User: The target is ribonuclease H from the Patescibacteria group.

Target sequence: MKINQVLYVYTDGGARGNPGPAAIGVVISKAHNEQDGSIITRFGRRVGETTNNVAEYRAVIAALEFIATQKLPCQRINFFLDSQLVVSQLTGEFKIKQPHLRTLVDSVHALVRRLGTEVSFTHVSRSRNKHADELVNQALDDPDMTASA

Starting minibinder: QNELMDVFSEREQNAIIELFEEMQAAGYSIEGWEGELAEYADMFTDEQEKPFYRLFEEFLRAQQ

Predicted starting complex, target first:
């Protein structure tokens, strides 16, 4: 009944303008690298007007909320982001003085605690995050994406 | 001007490079980026802040 499942989650967030129209992209799979048929879900959506860094954090939050809401069985969640700032703030290596970023970090940590699952955050190059980036761009290029969900 | 980078760790340097790459790709406007610059500067010590803003000034000069 219990499965020793590891989830691999690629997220991206971005804005056109800073602040400006922003979107997130999320890919959740059962295997490292999205090359096989292991993708559980992928989604992208607009998140209003905000900054690049806020959008990056909102993508992580959206992925954690999806996992919690869908009750995906897993013993570990490995996140991959192409933002060094966000990864290092989530791991505690970088300071967080801006209140709005602190609020977002606290939200991520609260969701991780509620899930009770081991979670890691790893920086990857932009070229290794192409699918999440494509979802962001698709959402930004089609302003009616939120209406179709 | 690699000397300004010497006060930053490797991960701090990566974050700075990523910021400047984002600004270059978006077609730079200083008014649109002040808030994000502050978010990056907040992770630095007082002694790192001047070198960070000098790196930013050099980046702006290189964009003209």
């Amino acid at each position: 009944m219990k499965i020793n499942q590891v989830l691999y989650v690629y997220t991206d967030g971005g804005a056109r303008g800073n602040p400006g129209p922003a979107a997130i992209g999320v890919v959740i799979s059962k295997a490292h690298n999205e090359q096989d048929g292991s993708i559980i879900t992928r989604f992208g959506r607009r998140v209003g007007e905000t900054t690049n860094n806020v959008a990056e954090y909102r993508a992580v939050i959206a992925a954690l909320e999806f996992i919690a809401t869908q009750k995906l069985p897993c013993q570990r969640i490995n996140f991959f982001l192409d933002s060094q700032l966000v990864v290092s703030q989530l791991t505690g290596e970088f300071k967080i003085k801006q209140p709005h970023l602190r609020t977002l970090v606290d939200s991520v940590h609260a969701l991780v605690r509620r899930l009770g699952t081991e979670v890691s955050f790893t920086h990857v190059s932009r070229s290794r995050n192409k699918h999440a980036d494509e979802l962001v761009n698709q959402a930004l290029d089609d302003p009616d994406m939120t209406a179709s969900a | 001007q690699n000397e300004l980078m010497d006060v930053f760790s490797e991960r701090e340097q990566n974050a700075i490079i990523e910021l400047f790459e984002e600004m270059q790709a978006a077609g730079y406007s200083i008014e649109g980026w002040e808030g994000e610059l502050a978010e990056y500067a907040d992770m630095f010590t007082d002694e790192q802040e001047k070198p960070f803003y000098r790196l930013f000034e050099e980046f702006l000069r290189a964009q003209q």

All structures and outcomes here are computed predictions, not laboratory measurements. In the first round, what do the binder swaps Gly32Asp and Met43Ile do?

Advisor: They are inferior by the score, so the starting design remains the running best. In helix 3, Met43 rests against target Leu85 and Phe94, whereas the branched Ile43 meets target Asn53 and Leu85. Loop residue 32 loses its faint contacts, and the binder sits differently. Either swap could be responsible.

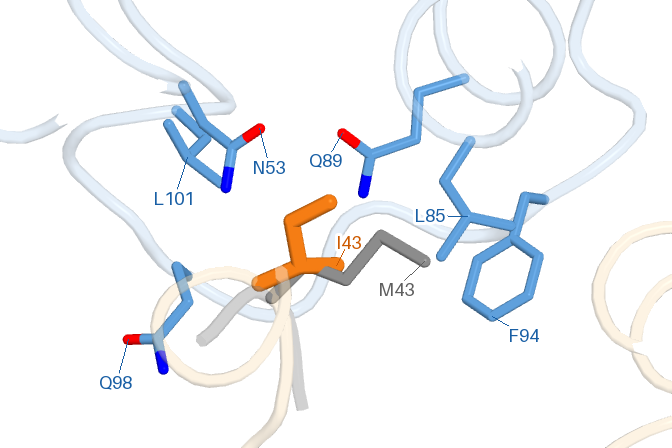
Met43Ile near target Leu85 and Phe94, with the old binder laid onto the new pose (old side chain gray, new orange, target blue). In every panel, a dashed line is a polar contact in that particular model; the text goes by what most predictions agree on, which may be fewer bonds.

User: What about Glu22Asp with Thr45Asp?

Advisor: This pair is expected to enhance affinity and becomes the running best. Glu22 in helix 2 only grazes target Asn52 and Arg126, but the shorter Asp22 forms a salt bridge with that arginine. Loop residue 45, previously without a steady partner, bridges to target Lys95. Both charge pairs plausibly help.

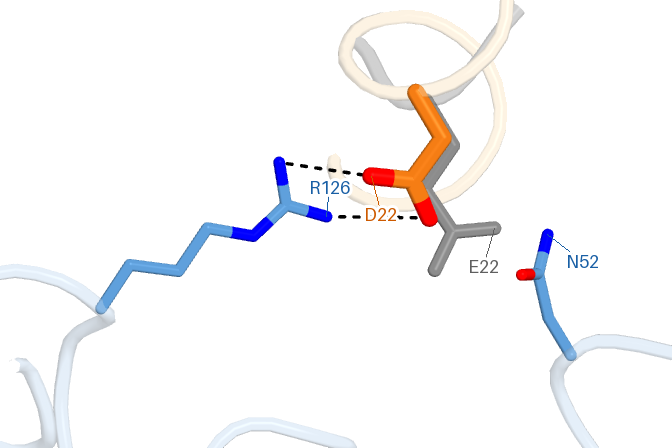
Glu22Asp beside target Asn52 and Arg126.

User: How do Gly32Leu, Met43Pro and Asp45Glu fare?

Advisor: They are far inferior by the score and are dropped. No reliable binding mode emerges, so the new contacts are unknown. Met43 had lain against target Leu85, Gln89 and Phe94, and proline may disrupt both that packing and helix 3, though the two loop swaps could also contribute.

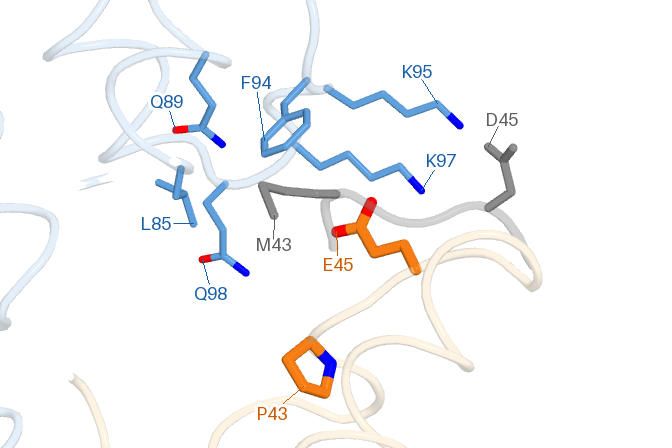
Met43Pro and Asp45Glu laid onto the earlier pose, near target Leu85, Phe94 and Lys95.

User: And Glu36Ala with Glu39Lys?

Advisor: Expected affinity is greatly reduced, and neither stays. In helix 3, Glu36 had hydrogen-bonded to target Asn18 and Asn52, and Glu39 to target Asn53 and His100. Removing one carboxylate and reversing the other's charge may explain why the binder can no longer be placed with confidence.

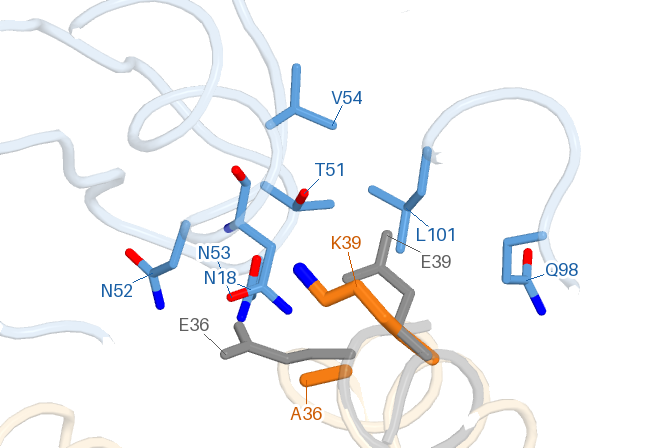
Glu39Lys and Glu36Ala laid onto the earlier pose, near target Asn18, Asn52 and Asn53.

User: What comes of Arg11Lys and Glu12Lys?

Advisor: The pair is superior by the score and carries forward. Both helix 2 positions keep their partners: Lys11 bridges to target Glu93 and touches Gln84 and Phe94, while Lys12 also leans on target Phe94. Elsewhere, binder Asn14 gains a hydrogen bond to target Gln84 as other contacts come and go, leaving no clear explanation.

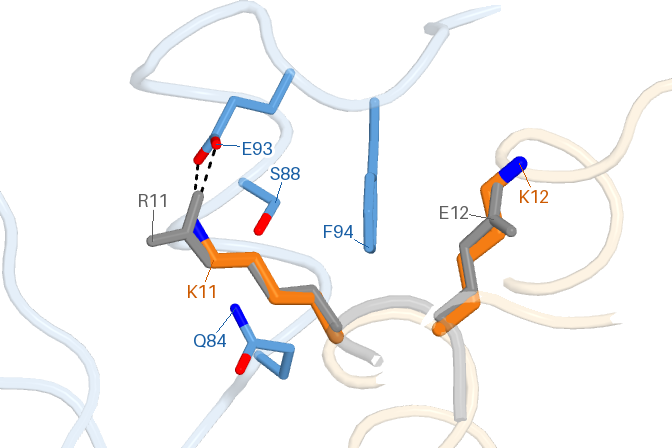
Arg11Lys and Glu12Lys with target Gln84, Glu93 and Phe94.

User: What happens with Lys11His, Glu21Lys and Phe44Leu?

Advisor: By the score this round is far inferior, so it is discarded. Its placement is uncertain. Lys11 and Glu21 in helix 2 had paired with target Glu93 and Arg126, respectively. A mostly neutral histidine could weaken the first bridge, and lysine could turn the second into repulsion.

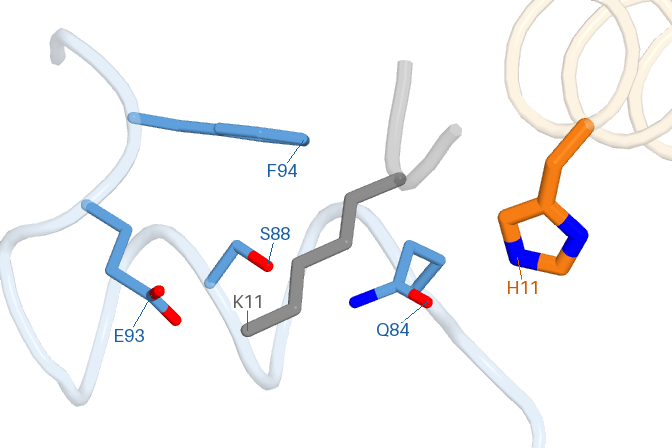
Lys11His laid onto the earlier pose, near target Gln84, Glu93 and Phe94.

User: How about Asp22Glu and Glu49Leu?

Advisor: They are expected to reduce affinity sharply and are not kept. Asp22 had bridged to target Arg126, and Glu49 in helix 4 to target Lys97. No dependable complex is predicted. Since the starting design tolerates Glu22, losing the charge at 49 may matter more.

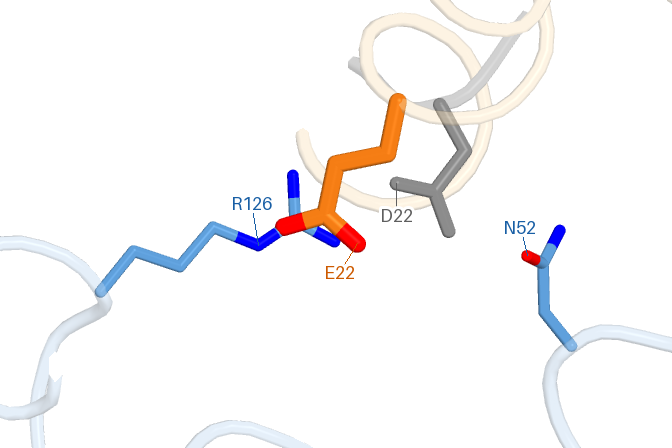
Asp22Glu laid onto the earlier pose, near target Asn52 and Arg126.

User: What do Glu21Gln, Ala38Tyr and Tyr40Phe give?

Advisor: A design inferior by the score, leaving the running best unchanged. In helix 3, Tyr38 makes fuller contact with target Gln98, but Phe40, lacking the hydroxyl, only brushes target Asn53 and Leu85, where tyrosine had packed. Neutral Gln21 loses the bridge to target Arg126. The losses seem to outweigh the gain.

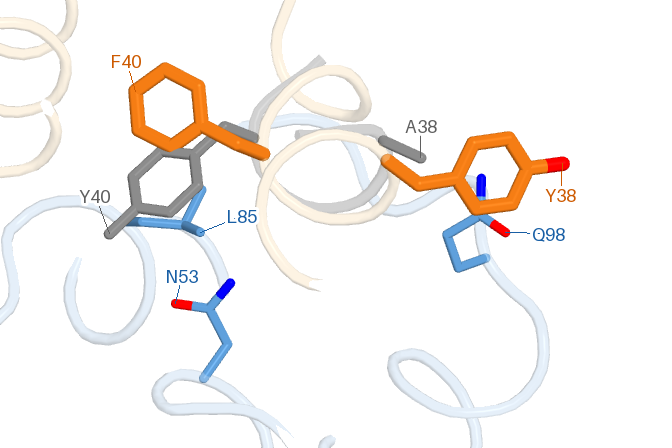
Tyr40Phe and Ala38Tyr with target Asn53, Leu85 and Gln98.

User: And Trp33Thr with Tyr40Glu?

Advisor: These are far inferior by the score and are set aside. The two helix 3 rings had covered target Asn18, Asn53 and Leu85, and without them no convincing pose appears. A carboxylate is probably a poor neighbor for that nonpolar leucine.

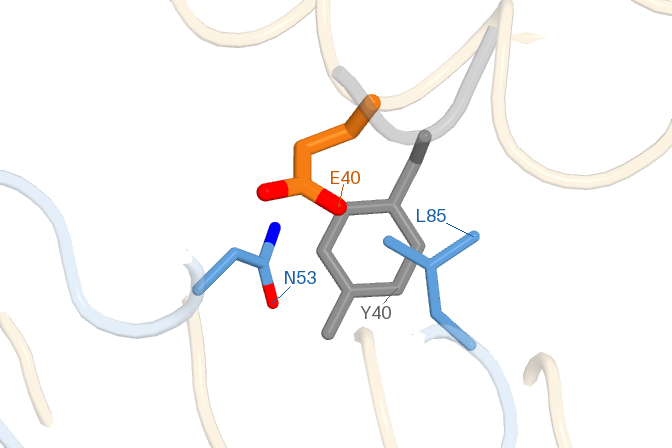
Tyr40Glu laid onto the earlier pose, near target Asn53 and Leu85.

User: What follows from Asp22Ser, Tyr40Phe and Asp42Phe?

Advisor: A large reduction in affinity is expected, so none is retained. Asp42 in helix 3 had hydrogen-bonded to the backbone of target Lys97 and Gln98, which a phenyl ring cannot do. Serine also lacks the charge to pair with target Arg126. The new arrangement is too uncertain to read.

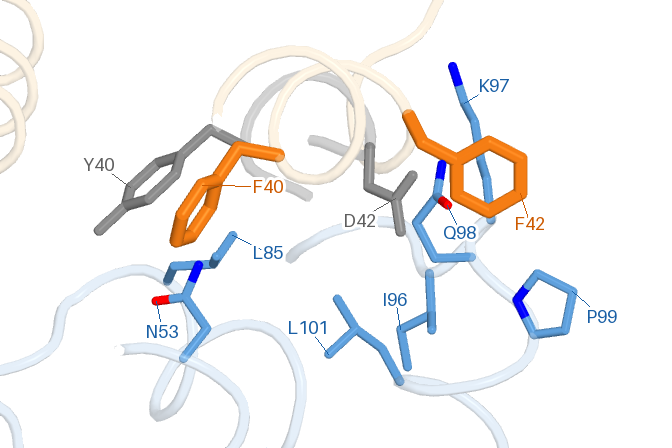
Asp42Phe and Tyr40Phe laid onto the earlier pose, near target Leu85, Lys97 and Gln98.

User: How do Lys11Gln and Glu18Leu compare?

Advisor: They are far inferior by the score, and the running best stands. Gln11 still touches target Gln84 and Phe94 but loses the bridge to Glu93. In helix 2, Leu18 rests on target His123 without glutamate's hydrogen bonds to that residue and the target's Gln84 backbone. Packing apparently cannot replace these polar links.

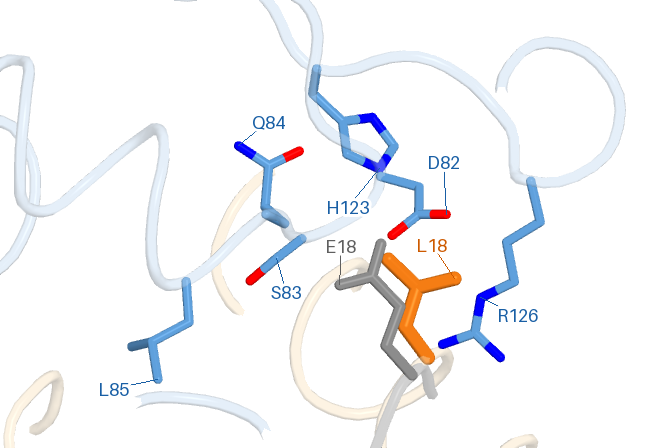
Glu18Leu among target Ser83, Gln84, His123 and Arg126.

User: What about Lys12Gln, Asn14Gln and Phe44Tyr?

Advisor: Together they are expected to enhance affinity, giving a new running best. In helix 2, the longer Gln14 gives up a hydrogen bond to target Gln84 but spans both Gln84 and His123. Gln12 stays on target Phe94, and loop residue 44 keeps its backbone bond to target Lys97. The backbones of binder Ala38 and Ala41 gain bonds to target Gln98 and Lys97, which may help, though no single swap can be credited.

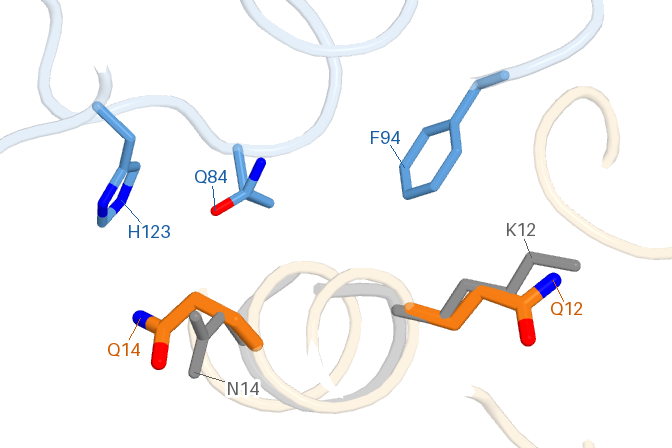
Asn14Gln and Lys12Gln with target Gln84, Phe94 and His123.

User: What is the effect of Tyr28Thr, Glu39Ile and Met43Asn?

Advisor: The result is comparable by the score and is not adopted. Ile39 trades hydrogen bonds to target Thr51, Asn53 and His100 for packing against Leu85 and Gln98, while keeping Leu101. Asn43 adds a bond to the target's Lys95 backbone, and loop residue Thr28 skims target Asn18. Gains and losses may cancel.

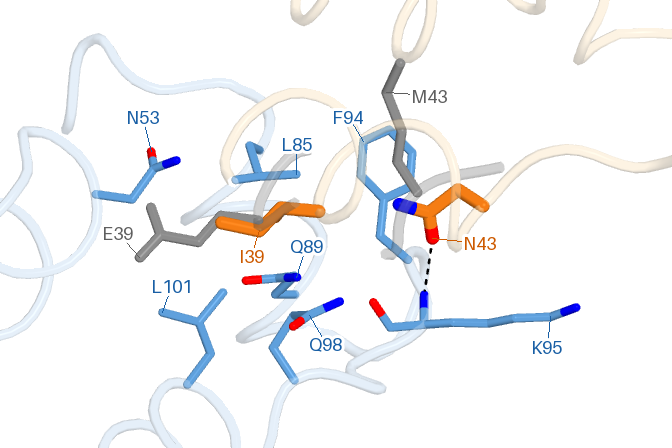
Glu39Ile and Met43Asn with target Leu85, Phe94, Lys95 and Leu101.

User: And Lys11Ile, Glu36Asp and Asp42Gln?

Advisor: They are expected to reduce affinity greatly and are rejected. No trustworthy pose results. Isoleucine cannot bridge to target Glu93, the shorter Asp36 may miss target Asn52, and Gln42 may fit the target backbone at Lys97 and Gln98 less well.

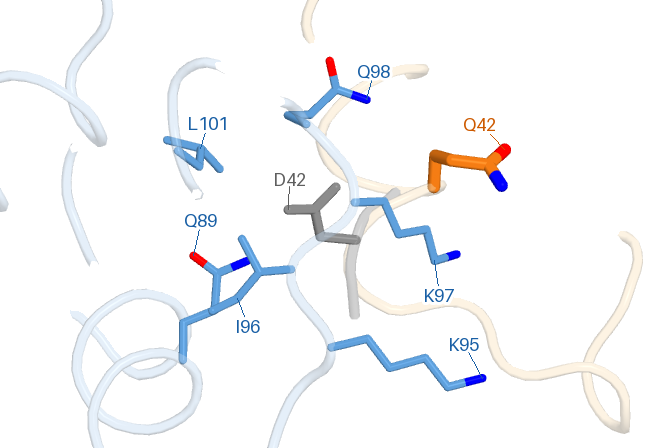
Asp42Gln laid onto the earlier pose, near target Gln89, Lys97 and Gln98.

User: How does a round with Glu39Asp and Tyr40Phe go?

Advisor: It is inferior by the score, so both swaps are dropped. Asp39 keeps its bonds to target Asn53 and His100 but no longer reaches Thr51. Phe40 loses target Asn53 and scarcely meets Leu85. Shorter reach at either position could be the cause.

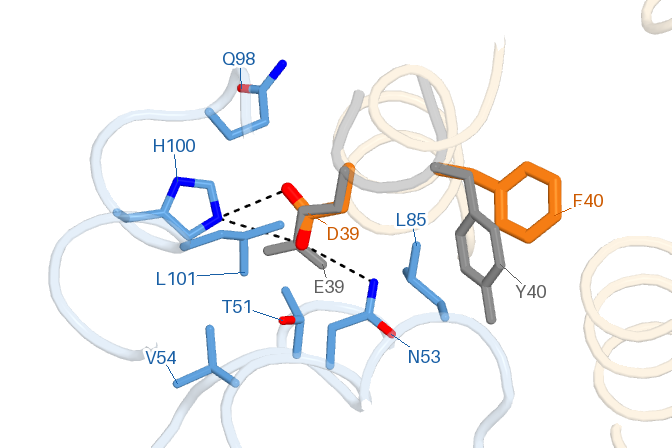
Glu39Asp and Tyr40Phe with target Thr51, Asn53, Leu85 and His100.

User: What about Trp33Asn and Glu39Tyr?

Advisor: Expected affinity is much reduced, and the running best holds. The binder finds no clear position. Tyrosine may be too bulky among target Thr51, His100 and Leu101, where glutamate had fitted. Trp33 had only grazed target Asn18, but might support the binder's fold.

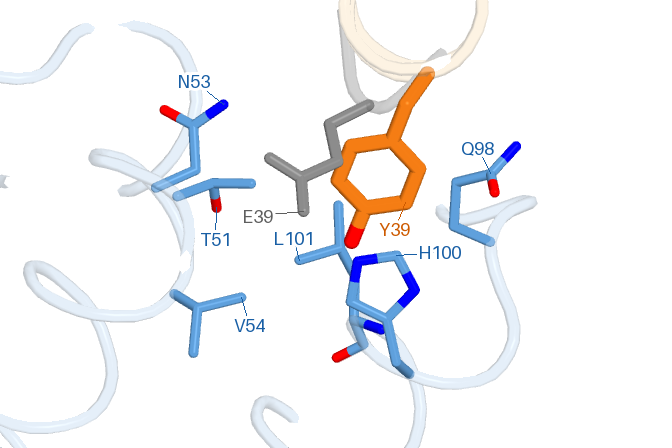
Glu39Tyr laid onto the earlier pose, near target Thr51, His100 and Leu101.

User: What do Tyr28Lys and Asp42Phe do?

Advisor: They are inferior by the score and are left behind. Lys28 gains just a glancing contact with target Gly17. Phe42 lies against target Lys97 but forfeits aspartate's hydrogen bonds to target Gln89 and the Lys97 and Gln98 backbone, probably the larger cost.

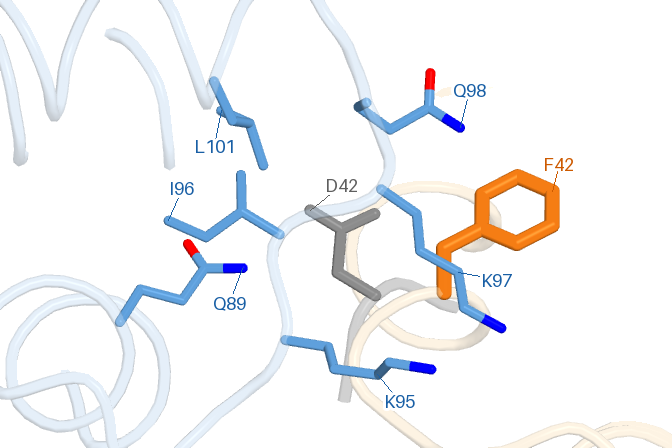
Asp42Phe with target Gln89, Lys97 and Gln98.

User: And Ala38Asn, Asp42Tyr and Tyr44Asp?

Advisor: This set is expected to reduce affinity markedly and is not carried forward. All three positions had hydrogen-bonded to target Lys97 or Gln98. Now none holds a steady contact and the binder shifts, suggesting that this target loop is an anchor.

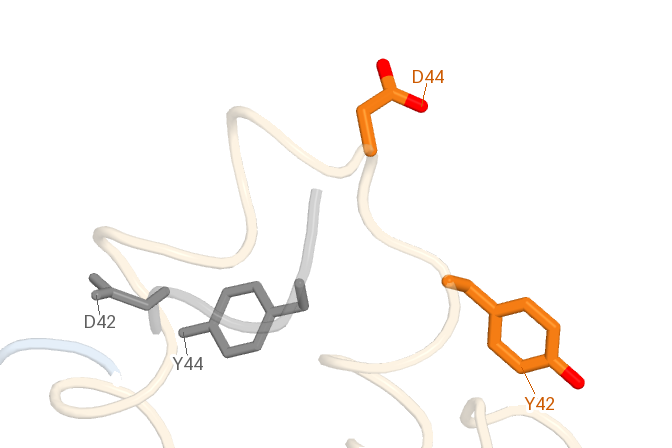
Asp42Tyr and Tyr44Asp, with the old binder laid onto the new pose and no target residue close enough to draw.

User: Which design is best overall?

Advisor: The one carrying Arg11Lys, Glu12Gln, Asn14Gln, Glu22Asp, Phe44Tyr and Thr45Asp relative to the start. It is far superior to the start by the score, with a confidently predicted interface.

Final sequence: QNELMDVFSEKQQQAIIELFEDMQAAGYSIEGWEGELAEYADMYDDEQEKPFYRLFEEFLRAQQ

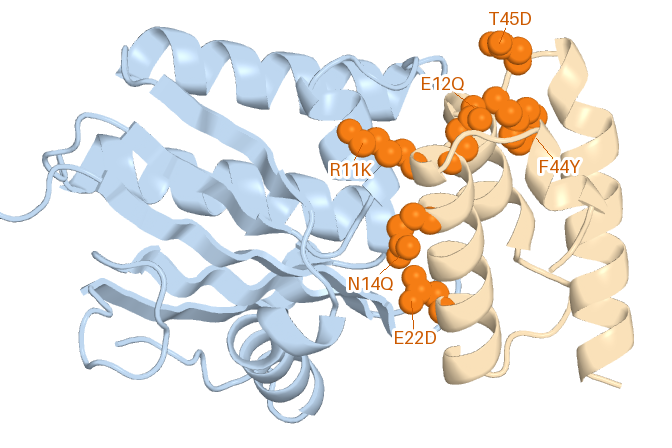
The final complex, with the target pale blue, the binder pale orange and side chains that differ from the start as orange spheres.

User: What does this target want from a binder?

Advisor: The predictions favor complementary charges: a positive side chain at binder position 11 for target Glu93, acids at 21 and 22 for target Arg126, and aspartate at 45 for target Lys95. They also favor hydrogen-bonding carboxylates, with Glu18 facing target Gln84 and His123, Glu36 facing target Asn52, and Asp42 holding the target backbone at Lys97 and Gln98. Binder Tyr40 and Met43 supply packing against target Leu85 and Phe94, respectively. Position 39 suits glutamate, although a variant with Ile39 and Asn43 does about as well.

Because swaps always come in groups, individual preferences are inferences. Still, the predictions argue against neutralizing the salt bridges, placing aromatic rings at 39 or 42, removing the Tyr40 hydroxyl, or putting proline at 43.